# Substitutions in a nanobody designed against a bacterial DUF1858 protein

The target is a bacterial DUF1858 domain-containing protein: MKELDLNLTLYQLVQSYPEILDIMFRLGFKEIKAPGMLQTAGRYMTIPKGAKLKKIPLEQIIQAFENVGFTVVGGK

The starting nanobody, numbered sequentially along its chain, is: EVQLVESGGGLVQPGRSLTLSCAASGFTISGAWMGWYRQAPGKQRELVAAIGKGVTDYADSVKGRFTISRDNAKNSIYLQMNSLRPEDTALYYCAAFSFAADRFYWGQGTQVTVSS

Modelled complex:
Amino acid sequence: MKELDLNLTLYQLVQSYPEILDIMFRLGFKEIKAPGMLQTAGRYMTIPKGAKLKKIPLEQIIQAFENVGFTVVGGK
Amino acid sequence: EVQLVESGGGLVQPGRSLTLSCAASGFTISGAWMGWYRQAPGKQRELVAAIGKGVTDYADSVKGRFTISRDNAKNSIYLQMNSLRPEDTALYYCAAFSFAADRFYWGQGTQVTVSS
């Protein structure tokens, strides 16, 4: 079972499930693939923080991950 | 209008040091992702160093020699380049990603030439 823990950083999530990188890119996080971005900002950025900054409803992101087999946990 | 202005490039001998500066105007850097890229003739632009909220990352070829830093009071980032080698010769670009504007900004670049 693939678990998407919203308390983890983007860096941690992508280490566990590399496909998260492409999913986030397609959801509008185009900068996530820029060289160095995941290794720096990704170490302190979380999905809820990113959603707030980009003004994308967190529920939309959660639904997208659930649709591809993730169980979403955590979140603040 | 957002602007990134690099300075501090020049011609130096191998083994010497340079400090590059990038001053930002039109936005506040204290939440932005910032980075230094370089492009040598005939090569692709490559990341040299990046910084977000005190977390840094470096290209393997510059680790231990280069240090990126941020000074929020001067709205600027810096690249301290020590033990310079001819292979460091390139046009160095400052870059910023603004999460608020959801876009990248680039400077025009400053030339660093390391030669005897």

All structures and outcomes described here are computed predictions, plausible but untested by experiment.

## 1. G52->V

Introduced into the binder's CDR2, G52->V leaves predicted affinity about the same. Glycine only grazes target T40 and Y44, whereas valine rests against both and A41. However, binder V55 loses target Y44, and binder F99 loses target M45 and L53, which may cancel the gain. The starting design remains the template, the best design so far and the basis of the next mutant.

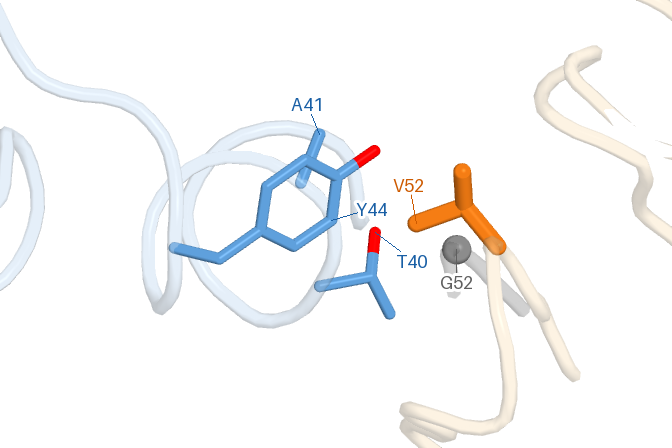
G52->V beside target T40, A41 and Y44, with the old side chain gray, the new one orange and target residues blue. Throughout, dashed lines are the polar contacts of just the one model drawn; the text follows the consensus of the predictions, so the two can differ.

## 2. F97->N

For F97->N in CDR3, the predicted binding verdict is strongly unfavorable. The template's phenylalanine lies against target E31 and M37, while the mutant cannot be placed reliably on the target. A small polar amide is probably a poor substitute for a ring covering a greasy methionine.

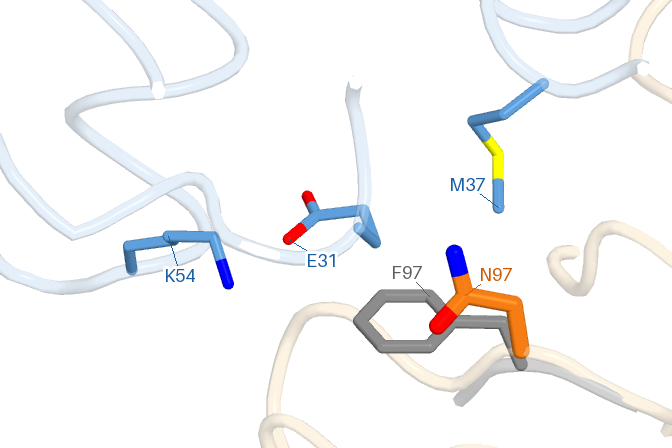
F97->N overlaid on the template's pose, with target E31, M37 and K54.

## 3. A50->F and V55->L

Here A50->F and V55->L, both in CDR2, are examined. Modelled binding is greatly diminished. In the template, A50 brushes target T40, and V55 meets target T40, R43 and Y44. The mutant has no dependable bound structure. A ring at position 50 might crowd the interface, but the two effects cannot be separated.

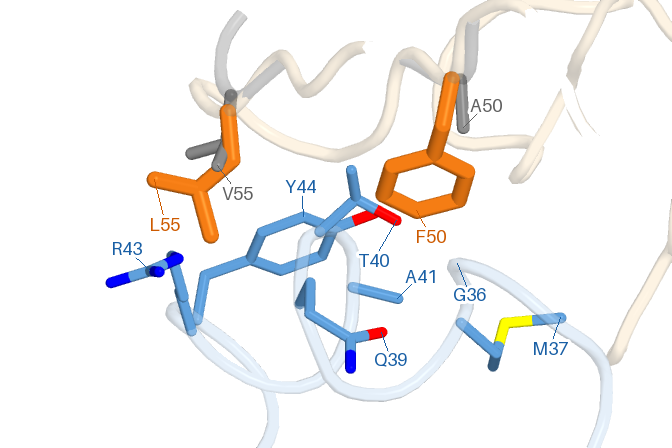
A50->F and V55->L overlaid on the template's pose, with target residues including T40, R43 and Y44.

## 4. W33->Y and V55->L

Introduced together, W33->Y in CDR1 and V55->L severely compromise predicted affinity. The template's tryptophan covers target M37 and hydrogen-bonds to target T40; where the mutant sits is uncertain. V55->L also appears in the previous mutant, which makes it suspect without isolating it.

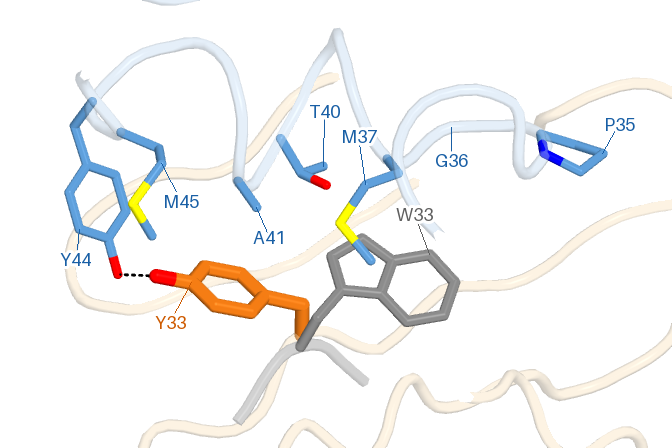
W33->Y with target residues including M37, T40 and A41.

## 5. D57->L and F99->I

Looking at D57->L in CDR2 and F99->I in CDR3, the computed verdict is strongly unfavorable. Binder D57 originally touches target Q39, and binder F99 nestles against target M45 and L53. Shorter, branched isoleucine may fit that hydrophobic patch poorly, but without a trustworthy model of the complex, either substitution could be responsible.

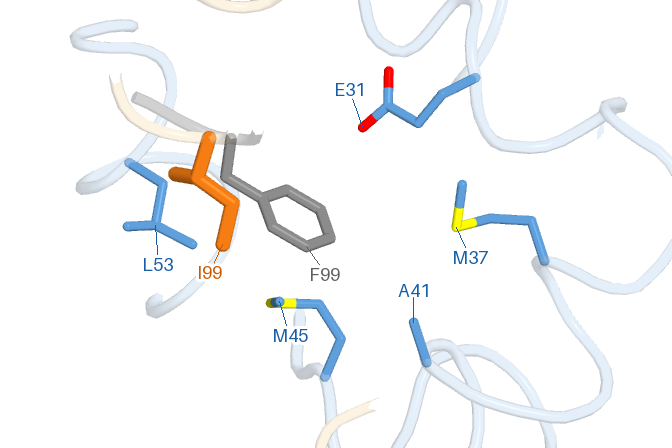
F99->I overlaid on the template's pose, with target residues including M45 and L53.

## 6. V55->Y and D57->N

Here V55->Y and D57->N are examined, and predicted binding is enhanced. Tyrosine keeps valine's contact with target Y44 and trades T40 and R43 for A41, while asparagine shifts from target Q39 to T40. Elsewhere, binder Y37 settles against target P35, and binder F99 exchanges target M45 for K54. Aromatic contact with Y44, removal of a negative charge, or both may help. This mutant becomes the template.

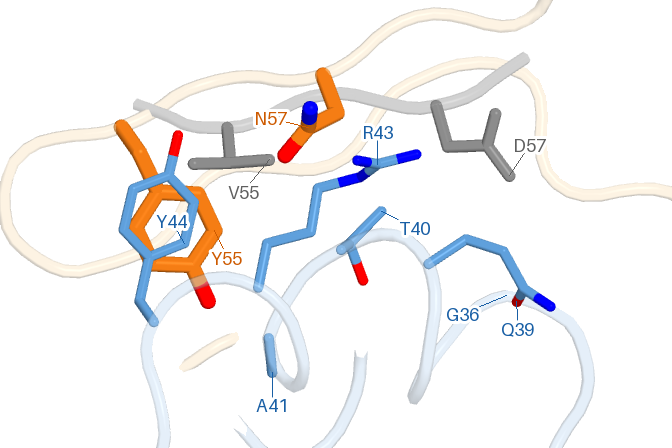
V55->Y and D57->N with target residues including Q39, T40, A41 and Y44.

## 7. W33->Y and Y55->K

Placed in the new template, W33->Y and Y55->K give a sharply reduced predicted affinity. Beforehand, W33 engages target M37, A41 and T40, and Y55 meets target A41 and Y44. Afterward, no convincing bound arrangement emerges. A new hydroxyl and a charge may suit these largely nonpolar contacts badly, though neither is tested alone.

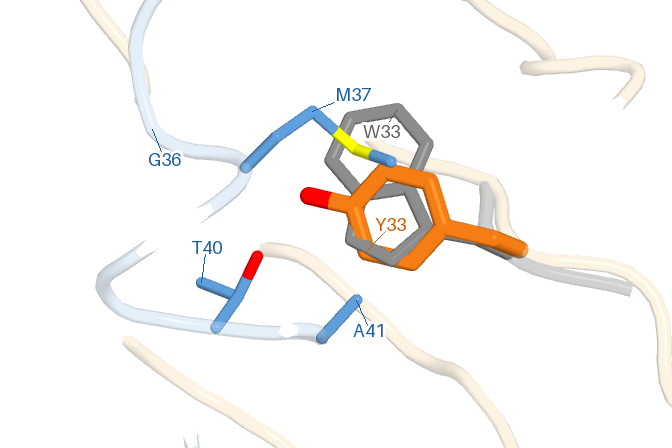
W33->Y overlaid on the template's pose, with target G36, M37, T40 and A41.

## 8. G52->F

For G52->F, the predicted binding verdict is strongly favorable. Glycine makes no lasting contact in this template, whereas phenylalanine spans target T40, A41 and Y44. Binder K53 and Y55 gain target Y44 and R43, respectively, and binder L47 moves from target G36 to P35. Some packing is lost, between binder W33 and target A41 and between binder Y37 and target P35.

Valine reaches the same target residues without benefit, so the broad ring probably fills the space better, although the templates also differ. F52 is carried forward.

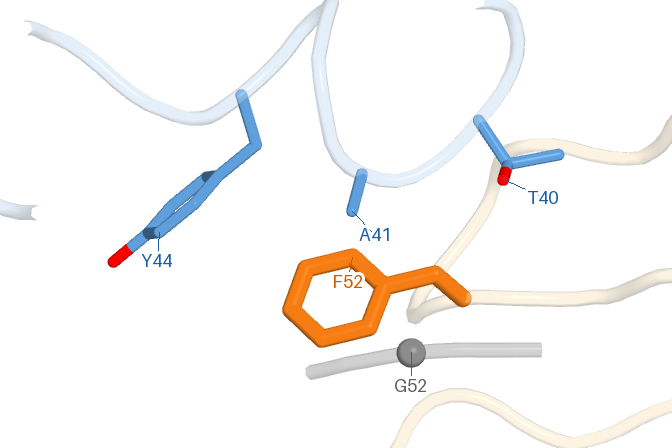
G52->F with target T40, A41 and Y44.

## 9. A50->N and F97->V

Here A50->N and F97->V are examined. Expected binding falls steeply. Asparagine turns a glancing contact with target T40 into a hydrogen bond and touches G36, while valine retains target E31 and M37. Binder F99 swaps target M45 for M37, and its backbone hydrogen-bonds to target K54. New hydrogen bonds need not pay off: burying an amide or shrinking residue 97 may cost more.

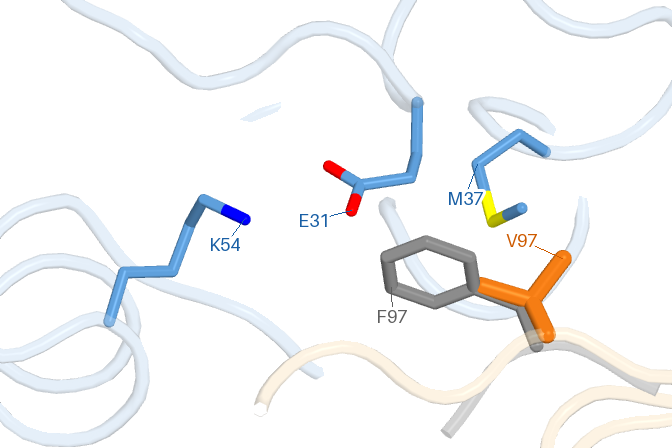
F97->V with target E31, M37 and K54.

## 10. Y55->A and F97->K

Introduced into the binder, Y55->A and F97->K compromise predicted affinity. Alanine keeps target T40 but cannot reach R43 or Y44. Lysine still lies along target E31 and M37. Binder G54 gains a backbone hydrogen bond to target Y44, and binder F99 moves from target M45 to A41. Losing aromatic surface at either substituted position could explain the decline.

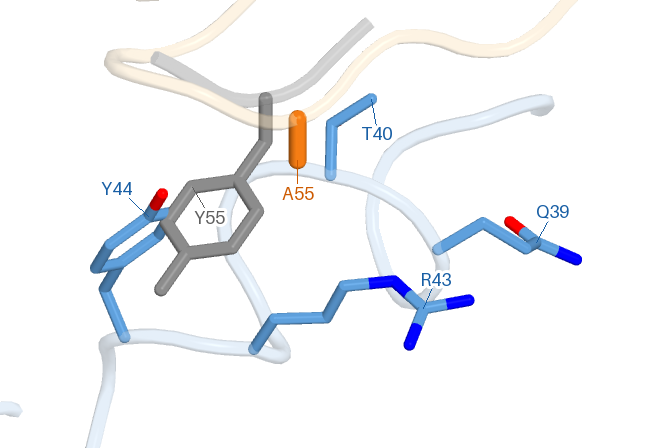
Y55->A with target Q39, T40, R43 and Y44.

## 11. F52->M and T56->Q

Looking at F52->M and T56->Q in CDR2, the modelled verdict is unfavorable. Methionine keeps target A41 but gives up T40 and Y44, while residue 56 only skims target T40 before and after. Gains elsewhere, including a backbone hydrogen bond from binder G54 to target Y44, do not compensate. The missing ring is a plausible cause, though not an isolated one.

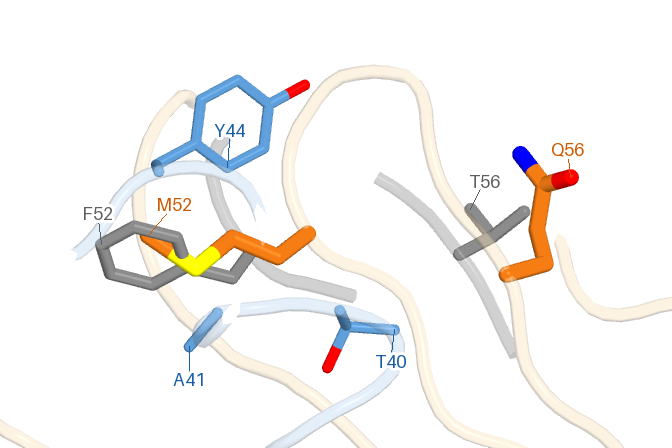
F52->M and T56->Q with target T40, A41 and Y44.

## 12. W33->L and D102->N

Here W33->L is examined with D102->N in CDR3. Predicted binding is much weaker. Leucine touches target M37 and T40 but cannot form tryptophan's hydrogen bond. Asparagine removes a negative charge near the likewise negative target E31, yet reduces the salt bridge with target K54 to a hydrogen bond. Either the smaller residue 33 or the lost charge pairing may be costly.

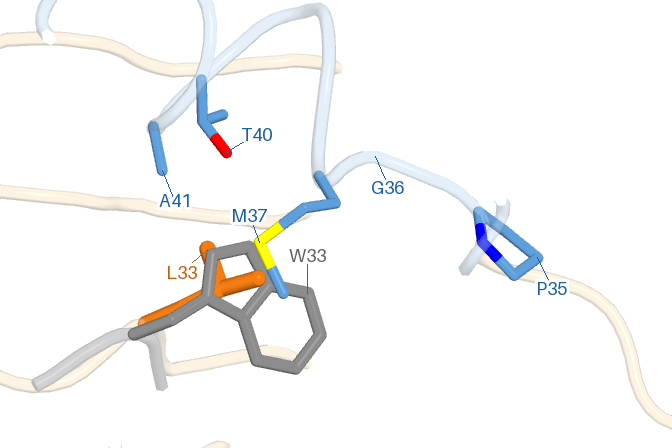
W33->L with target P35, G36, M37, T40 and A41.

## 13. W33->M and F97->R

Together, W33->M and F97->R give a far poorer computed affinity. Methionine contacts target G36 and M37, without the hydrogen bond to T40. Arginine keeps phenylalanine's partners and adds a salt bridge to target E31, but also approaches the positive target K54. Repulsion may offset that attraction, and both positions lose their rings.

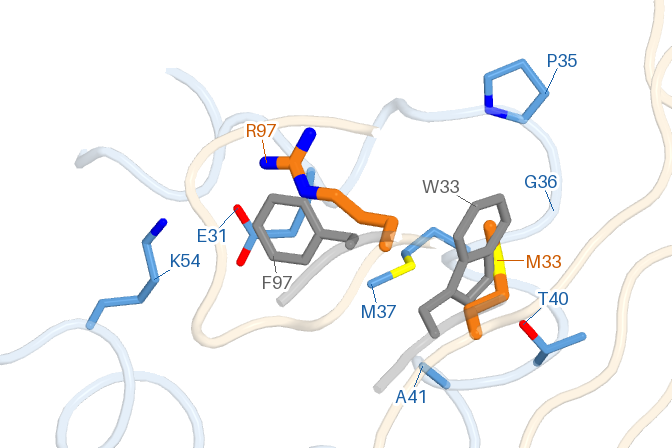
W33->M and F97->R with target residues including E31, G36, M37 and K54.

## 14. F99->Y

For F99->Y, the predicted binding verdict is neutral. The ring stays against target M45 and exchanges L53 for E31, apparently an even trade. The hydroxyl seems tolerated, but the template keeps F99.

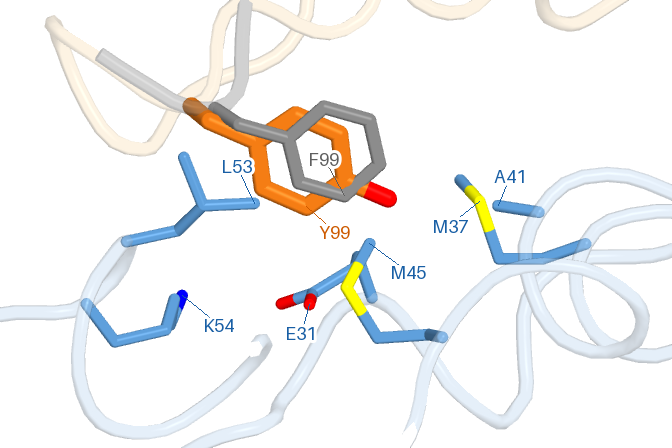
F99->Y with target residues including E31, M45 and L53.

## 15. W33->F and A100->L

Here W33->F is examined with A100->L in CDR3. Modelled binding is enhanced. Phenylalanine keeps target M37, adds G36 and gives up the hydrogen bond to T40, which therefore appears dispensable. Binder F99 gains target A41, and binder D102 now also presses against target K54. Residue 100 has no persistent target contact in either form, so the contacts leave its contribution unexplained. Both substitutions enter the template.

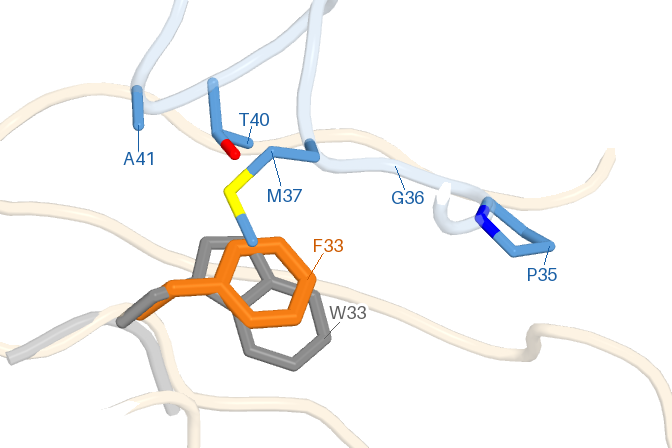
W33->F with target P35, G36, M37, T40 and A41.

## 16. F97->D

Introduced into the binder, F97->D compromises predicted affinity. Aspartate still meets target E31 and M37, but sets a negative charge beside the glutamate. Binder F99 leaves target A41 and M45 for M37, and binder D102 loses its packing against target K54. Repulsion and lost hydrophobic surface probably both contribute, and F97 stays.

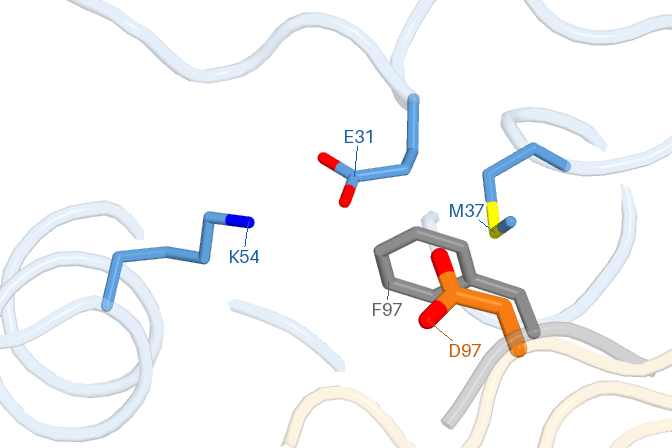
F97->D with target E31, M37 and K54.

## What this target wants from a binder

The best design is mutant 15, predicted to bind far better than the start. It carries W33->F, G52->F, V55->Y, D57->N and A100->L.

Its sequence is: EVQLVESGGGLVQPGRSLTLSCAASGFTISGAFMGWYRQAPGKQRELVAAIFKGYTNYADSVKGRFTISRDNAKNSIYLQMNSLRPEDTALYYCAAFSFLADRFYWGQGTQVTVSS

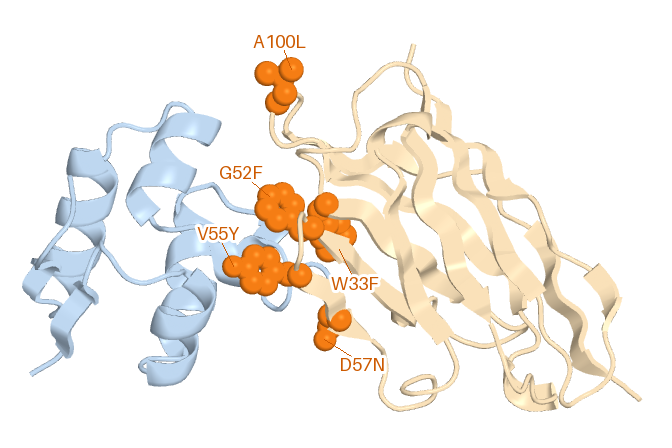
The final complex, with the target pale blue, the binder pale orange and side chains that differ from the start as orange spheres.

The predictions favor aromatic side chains over the target's nonpolar surfaces. The clearest cases, each tested alone, are binder F52 against target T40, A41 and Y44, and binder F97 against target E31 and M37. Binder position 99 accepts phenylalanine or tyrosine beside target M45. Paired substitutions also support binder F33 over target G36 and M37, and binder Y55 along target T40, R43 and Y44, with a neutral N57 near target Q39.

Around these rings, the favored design retains a salt bridge from binder D102 to target K54. Its framework residues Y37 and L47 hold target P35, while binder K53 and F104 meet target Y44 and A34, respectively; these four positions are never varied.

The predictions argue against small polar or charged replacements for F97. They also disfavor the mutants with a larger residue 50, or with tyrosine, leucine or methionine at 33, although each carries a second substitution. In these models, an added hydrogen bond or salt bridge does not rescue a mutant that gives up a well-placed ring.